Nanobody mutations against an HTH hxlR-type domain-containing protein

The target is an HTH hxlR-type domain-containing protein from Bacillota.

Target sequence: MNKSLICPRFEKAINIMSQRWTGLIIYQLLSGPQRFCSIETSIGISGRLLSERLKSLENEGIVKREVFSETPVRIEYSLTEKGRSLEPFMKALEKWSQAWLEPESLPEK

Starting nanobody, numbered sequentially rather than by an antibody scheme: QVQLVESGGGLVQPGGSLRLSCVASGFTFSDPNAEYGGWFRQAPGKEREGLSLIDVKRGDVTSYSDSVKGRFTISRDNAKNTVYLQMNSLKPEDTAVYYCVAVIVGGGRDTQYWGQGTQVTVSS

Co-folded model of the target and the binder:
């Protein structure tokens, strides 16, 4: 099999973004720094999966975690410069979806 | 039920050392949702002061409070479900109640558990 004709960097970007929750987490953080529970409840992701995704995004340099030794302790997640640079892509995808996709049926719950 | 129990406090002379332990029960620091263990202290009439936190999975330690930097060291031993605070070169101003904290995420909220505290008194 010949090697892929797709640019390896672009293929990596697609693989990162193709995980279901990754795009939604990035989109949610475009609004600014948020606590874990805020992200969890806003997008409806399980806490276990959110923890896994945030750690992956930290390793990719897209998300950063800051902890503040206040009372109570405050932990915030935010986009790095690299992560925020995805905003034009996320906005274009949102606009495309509004133009071309139909709302899905409401979930039973 | 989640519980944090501090031990190792007591009376010590200036310049001395103590090692505080915080043993968790009702959860483990190896839990996927456990994020941080940490130490705070509160002197009489003062606000509770954060000393340092440790990421229980990676072992990374936050910056120490300026008042203890270079003298105190946080660590953890997940096999014993314990977070430690090694306190060296103790000063009278280190006299306080020392509290352990555990930070747990998930379930629609960030949850923090605190121990009842252990007294440290540094006096001649």
């Amino acid at each position: 099999m010949n090697k892929s004709l797709i640019c390896p960097r672009f293929e990596k970007a697609i693989n990162i973004m193709s995980q279901r929750w990754t795009g939604l987490i990035i989109y949610q953080l475009l609004s600014g720094p948020q606590r874990f529970c805020s992200i969890e409840t806003s997008i409806g992701i399980s806490g276990r999966l959110l923890s896994e995704r945030l750690k992956s995004l930290e390793n990719e340099g897209i998300v950063k975690r800051e902890v503040f030794s206040e009372t109570p302790v405050r932990i915030e997640y935010s986009l790095t410069e690299k992560g925020r640079s995805l905003e034009p892509f996320m906005k274009a995808l949102e606009k495309w979806s509004q133009a071309w996709l139909e709302p899905e049926s409401l979930p039973e719950k | 039920q989640v519980q944090l129990v501090e031990s190792g406090g007591g009376l010590v002379q200036p310049g001395g050392s103590l090692r505080l332990s915080c043993v968790a029960s009702g959860f483990t620091f190896s839990d996927p949702n456990a994020e941080y263990g940490g130490w705070f202290r509160q002197a009489p009439g003062k606000e509770r002061e954060g000393l340092s936190l440790i990421d229980v999975k990676r072992g990374d330690v936050t910056s120490y409070s300026d008042s203890v930097k270079g003298r105190f060291t946080i660590s953890r031993d997940n096999a014993k479900n314990t977070v430690y605070l090694q306190m060296n070169s103790l000063k009278p101003e280190d006299t306080a109640v020392y509290y352990c904290v555990a930070v747990i995420v998930g379930g629609g909220r960030d949850t923090q558990y605190w121990g009842q505290g252990t007294q440290v008194t540094v006096s001649s």

Every structure and outcome here is a computed prediction, and no affinity is measured.

Q112E, in CDR3 of the starting template, makes the nanobody less likely to bind, by the model. Q112 rests against target P72 and V73 and hydrogen-bonds to the V73 backbone. The mutant cannot be placed reliably, so its contacts are unknown. A negative charge probably suits this largely nonpolar loop less well than a neutral amide does. The template keeps Q112.

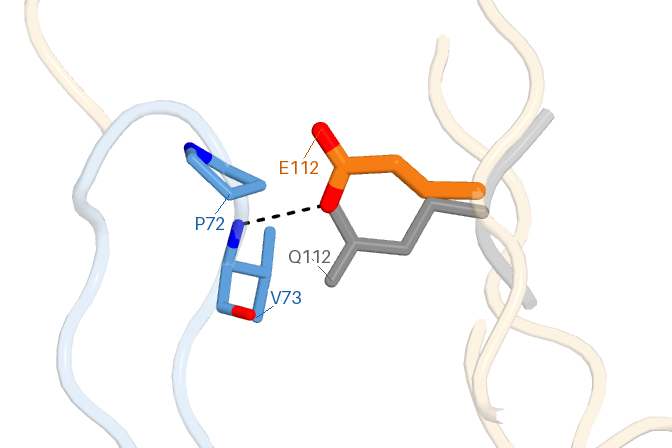
Q112E beside target P72 and V73, with the old side chain gray, the new one orange and target residues blue. Here and below, any dashes link polar atoms that lie close in one sampled model; only those that persist from model to model count as bonds in the text.

L53F, in CDR2, leaves the modelled interface about as good as before. Leucine lies against target V67, S69 and V73, while phenylalanine keeps the valines and gives up S69. The ring seems an adequate substitute on this hydrophobic patch, but brings no advantage, and L53 stays.

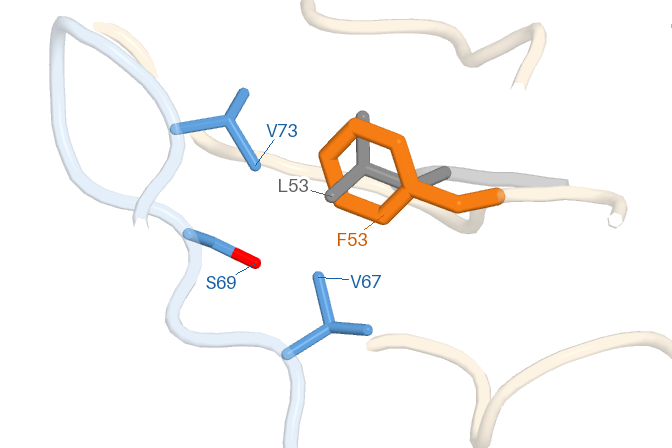
L53F with target V67, S69 and V73.

With D55F, also in CDR2, the modelled interface deteriorates. D55 forms a salt bridge with target R65, and no dependable binding geometry emerges for the mutant. Phenylalanine both removes the charge and adds a bulky ring at a polar site, so the cost need not come from the salt bridge alone. The mutation is dropped.

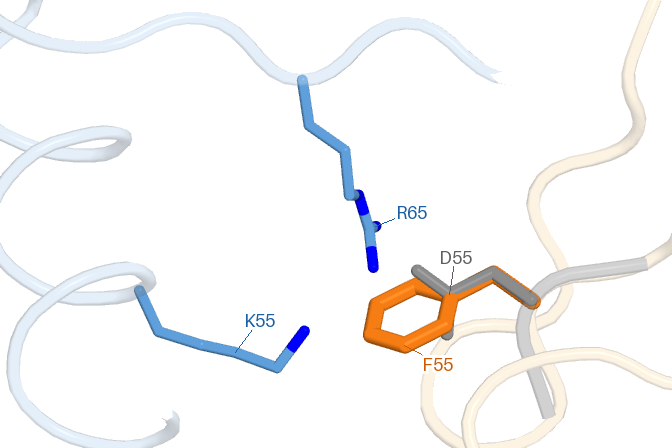
D55F laid onto the template's pose, near target K55 and R65.

Y36F+R109L is about as likely to bind as the template, by the model. In CDR1, F36 loses the tyrosine's hydrogen bond to target R65 but still sits against R65, V67 and I75, which suggests that the ring matters more than the hydroxyl. In CDR3, R109 only grazes target C37 and E40, and L109 just brushes C37. Neither mutation is carried forward.

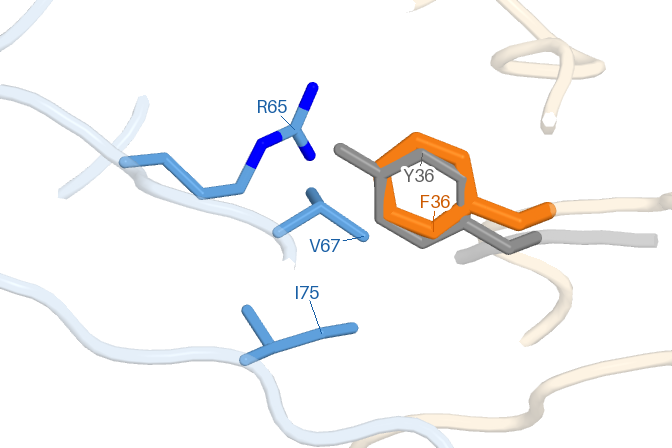
Y36F with target R65, V67 and I75.

G107S, in CDR3, makes no appreciable difference to predicted binding. The glycine backbone hydrogen-bonds to target E40, whereas serine finds no consistent partner. The nanobody shifts, also losing the G108 backbone bond to E40 and the D55 salt bridge to target R65. These links appear dispensable in the new pose. The template is unchanged.

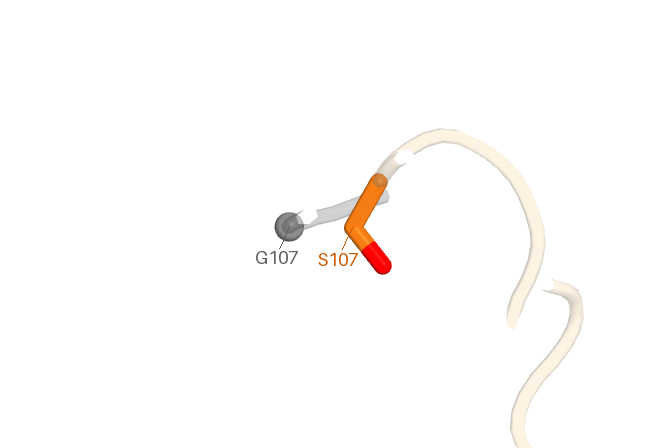
G107S with the old binder laid onto the new pose and no target residue close enough to draw.

For V103I, in CDR3, the modelled interface holds level. Valine touches target V73, and the larger isoleucine reaches I75 as well, but nanobody V101 loses its own contact with V73. The gain and loss of hydrophobic contact may simply cancel. V103 is retained.

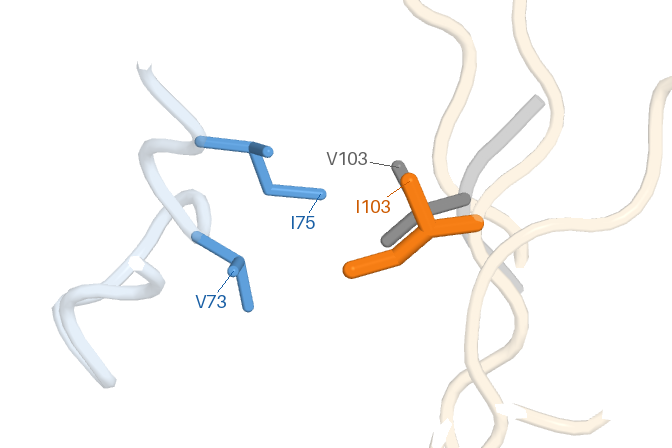
V103I with target V73 and I75.

R58S, in CDR2, is neither more nor less likely to bind, by the model. Nanobody R58 forms a salt bridge with target E58 and a hydrogen bond with N59, but also lies near the target's positive K55 and R65. Serine holds no lasting contact, and the pose moves. Nanobody D110 gains target I75, E35 loses its salt bridge to K55, and Y36 parts from R65. Relief of charge repulsion may offset the lost attractions. R58 stays.

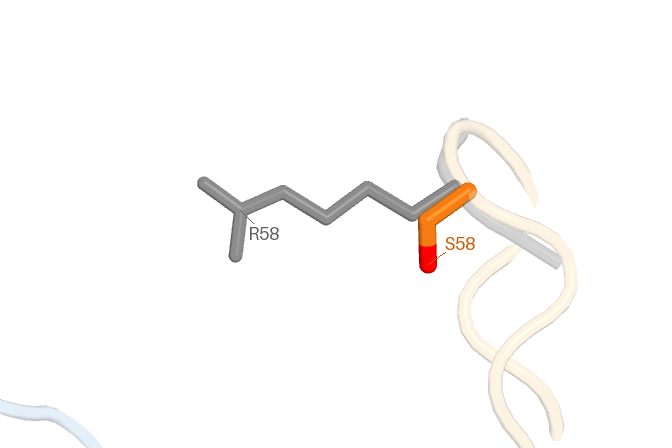
R58S with the old binder laid onto the new pose and no target residue within drawing range.

G108E, in CDR3, leaves predicted binding essentially where it is. The glycine's backbone hydrogen bond to target E40 gives way to glancing contact with E40, G47 and R48. Nanobody G107 also loses its bond to E40, and Y36 and D55 lose their polar links to target R65. The contacts do not explain why these losses are tolerated. The mutation is not kept.

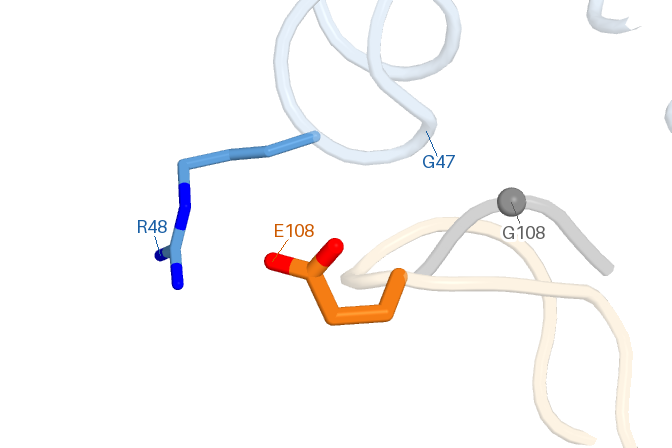
G108E near target G47 and R48, with the old binder laid onto the new pose.

Q112N, in CDR3, makes the nanobody far more likely to bind, by the model. Like glutamine, asparagine lies against target P72 and V73 and hydrogen-bonds to the V73 backbone. The differences appear in CDR1, where the P32 backbone gains a hydrogen bond to target S51, and E35 gains contact with target I75 while losing its salt bridge to K55. The shorter neutral amide may keep the same hold while letting the nanobody seat better. This mutant becomes the template.

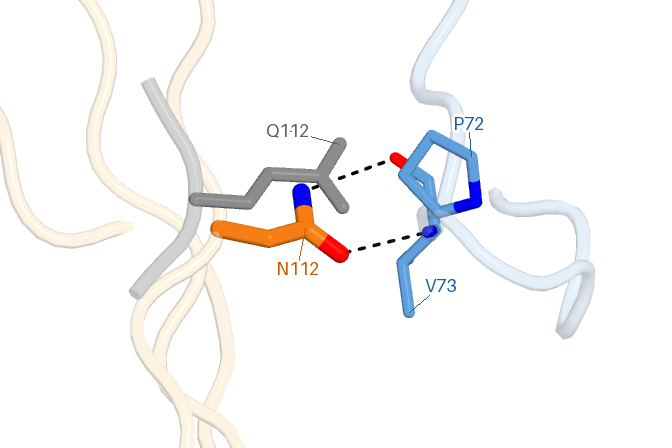
Q112N with target P72 and V73.

The modelled interface deteriorates with E35S, in CDR1. Glutamate forms a salt bridge with target R65, leans on I75 and hydrogen-bonds to Y77. Serine sustains none of this, probably because it is too short. Nanobody P32 and K57 also lose hydrogen bonds to target S51, and L53 leaves target S69, although T62 gains target V67. The template keeps E35.

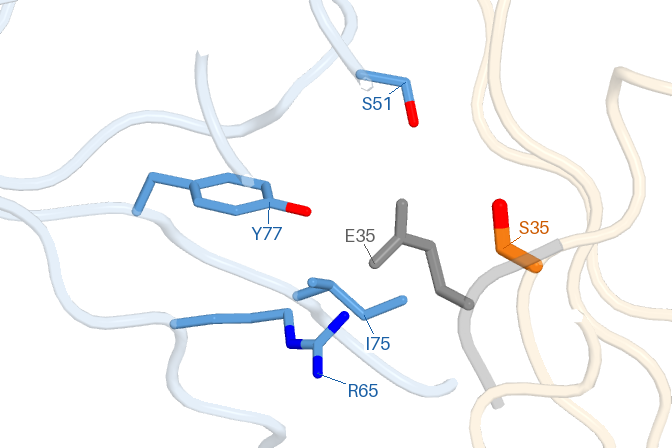
E35S with target S51, R65, I75 and Y77.

L53I, in CDR2, is far less likely to bind, by the model. Leucine spans target V67, S69 and V73, but isoleucine meets only V67. Nanobody W114 gains target T71, while the links from P32 to target S51, E35 to I75 and R58 to N59 disappear. Since phenylalanine is tolerated on the earlier template, isoleucine's branching next to the backbone may be what disturbs the wider fit. The mutation is discarded.

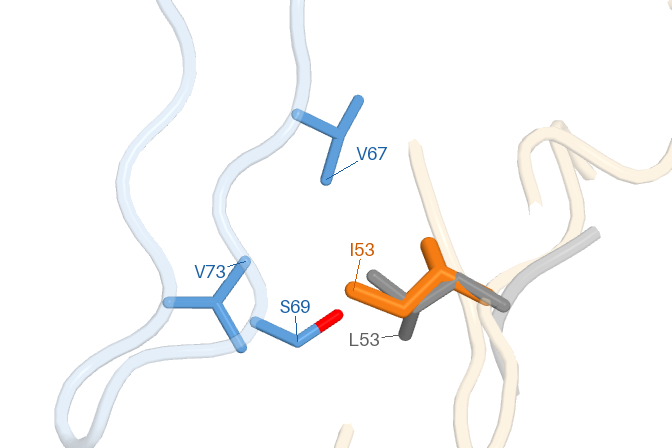
L53I with target V67, S69 and V73.

G108A, in CDR3, lowers the predicted likelihood of binding. The backbone hydrogen bond to target E40 goes, alanine only skims C37, and nanobody D110 loses its bond to the C37 backbone. G108E loses the E40 bond without penalty on the earlier template, so the disturbance at D110, or the different template, may account for the decline. G108 remains.

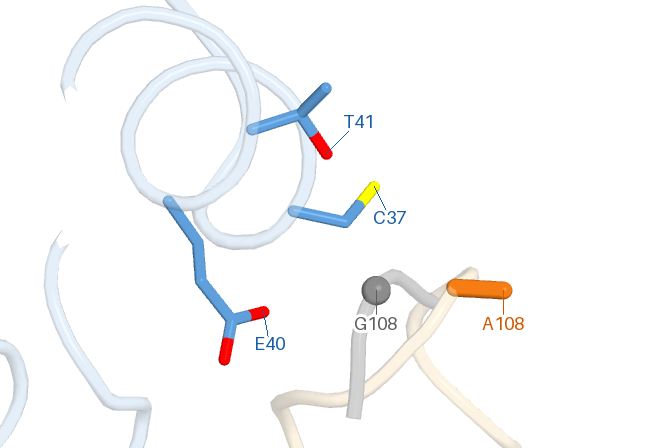
G108A with target C37, T41 and E40.

With N33L, in CDR1, the modelled interface improves greatly. Asparagine hardly reaches target G47, R48 and S51, whereas leucine settles against G47 and R48, with no other contact changes evident. Glycine leaves the helix surface open and arginine offers a long aliphatic stem, which plausibly makes a good seat for a nonpolar side chain. N33L joins Q112N in the template.

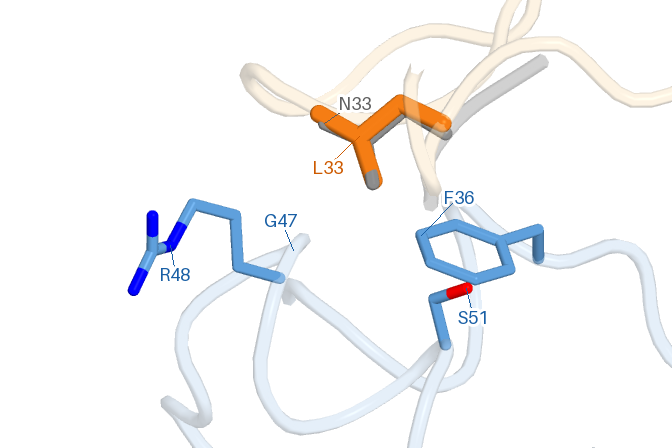
N33L with target F36, G47, R48 and S51.

P32I+A34V, both in CDR1, gives a mutant that is more likely to bind, by the model. I32 keeps the backbone hydrogen bond to target S51 and adds close contact with S51 and E52. Position 34 has no persistent target partner as alanine or valine. Elsewhere, nanobody T62 gains target V67, L53 loses S69 and V73, and V101 loses V73. Better coverage of the helix may explain the gain, but neither mutation is tested alone. Both enter the template.

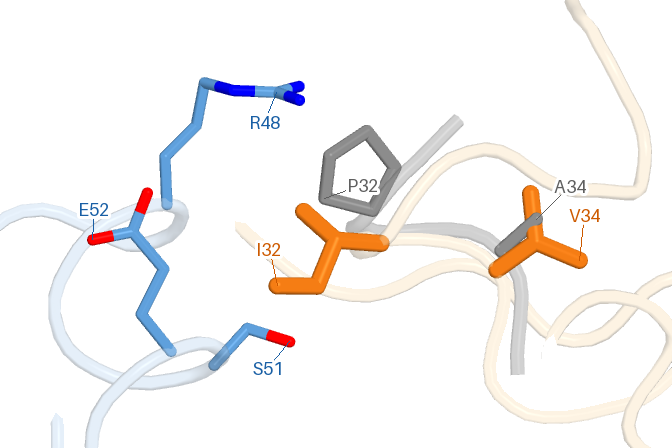
P32I+A34V with target R48, S51 and E52.

E35Y, in CDR1, leaves the modelled interface on a par with the template. Here glutamate forms salt bridges with target K55 and R65, hydrogen-bonds to Y77 and, through its backbone, to R65, and lies against I75 and Y77. Tyrosine instead fits against target F36, R65, I75 and Y77 and hydrogen-bonds to S51 and Y77. Nanobody R58 moves away from target K55, and T62 from V67. The ring's broader contact seems to make up for the lost charge. E35 stays.

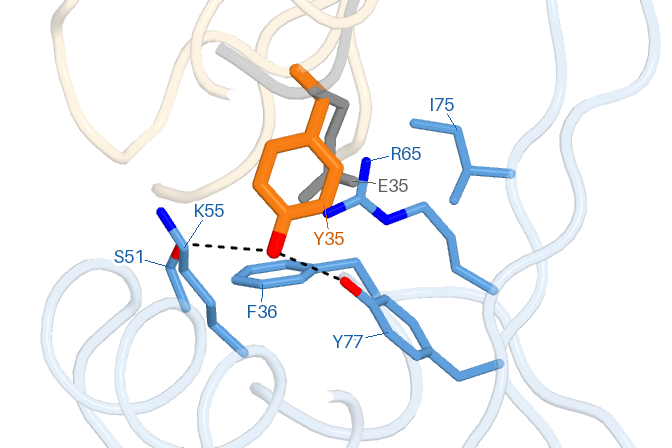
E35Y with target F36, S51, K55, R65, I75 and Y77.

After E35Q, the predicted likelihood of binding is much the same. Glutamine gives up the salt bridges to target K55 and R65, yet hydrogen-bonds to R65 and Y77 and still touches I75. Taken with the serine and tyrosine mutants, this suggests that reach and hydrogen bonding matter more here than charge. The template is unchanged.

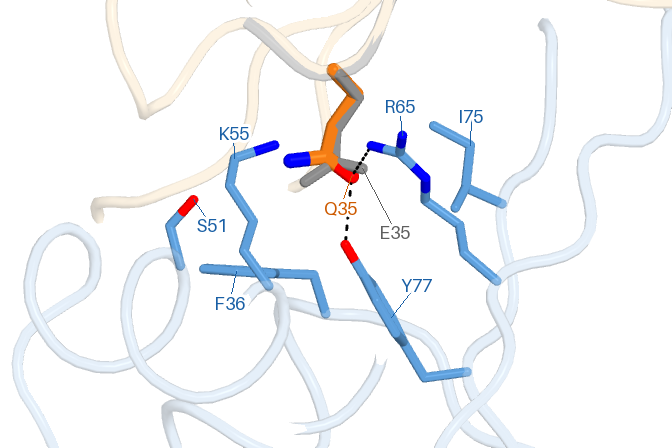
E35Q with target F36, S51, K55, R65, I75 and Y77.

The best design overall is P32I+N33L+A34V+Q112N. By the model it is far more likely to bind than the starting nanobody, and its interface is predicted with confidence.

Final sequence: QVQLVESGGGLVQPGGSLRLSCVASGFTFSDILVEYGGWFRQAPGKEREGLSLIDVKRGDVTSYSDSVKGRFTISRDNAKNTVYLQMNSLKPEDTAVYYCVAVIVGGGRDTNYWGQGTQVTVSS

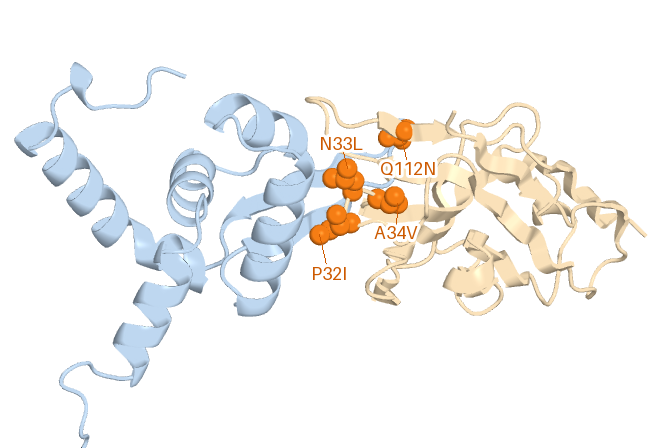
The whole final complex, with the target pale blue, the nanobody pale orange and the side chains that differ from the start as orange spheres.

Against this target, the predictions most clearly favor a short neutral amide at nanobody position 112, beside target P72 and V73, and leucine at 33, against target G47 and R48. I32 and V34 are favored as a pair, next to a D31 that forms a salt bridge with target R48. Position 35 appears to need a long side chain able to hydrogen-bond among target R65, I75 and Y77, with glutamate, glutamine and tyrosine serving about equally.

The rest of the favored interface sets the nanobody's aromatic Y36 and F40, along with T62 and V103, on the target surface around V67, V73 and I75, and V105 on target F36. Nanobody D55 and R58 pair with target R65 and E58 respectively, while G107, G108 and D110 hold the helix bearing target E40 and C37.

The predictions argue against a negative charge at nanobody position 112, a bulky ring at 55, a short serine at 35, alanine at 108 and, most strongly, β-branched isoleucine in place of leucine at 53.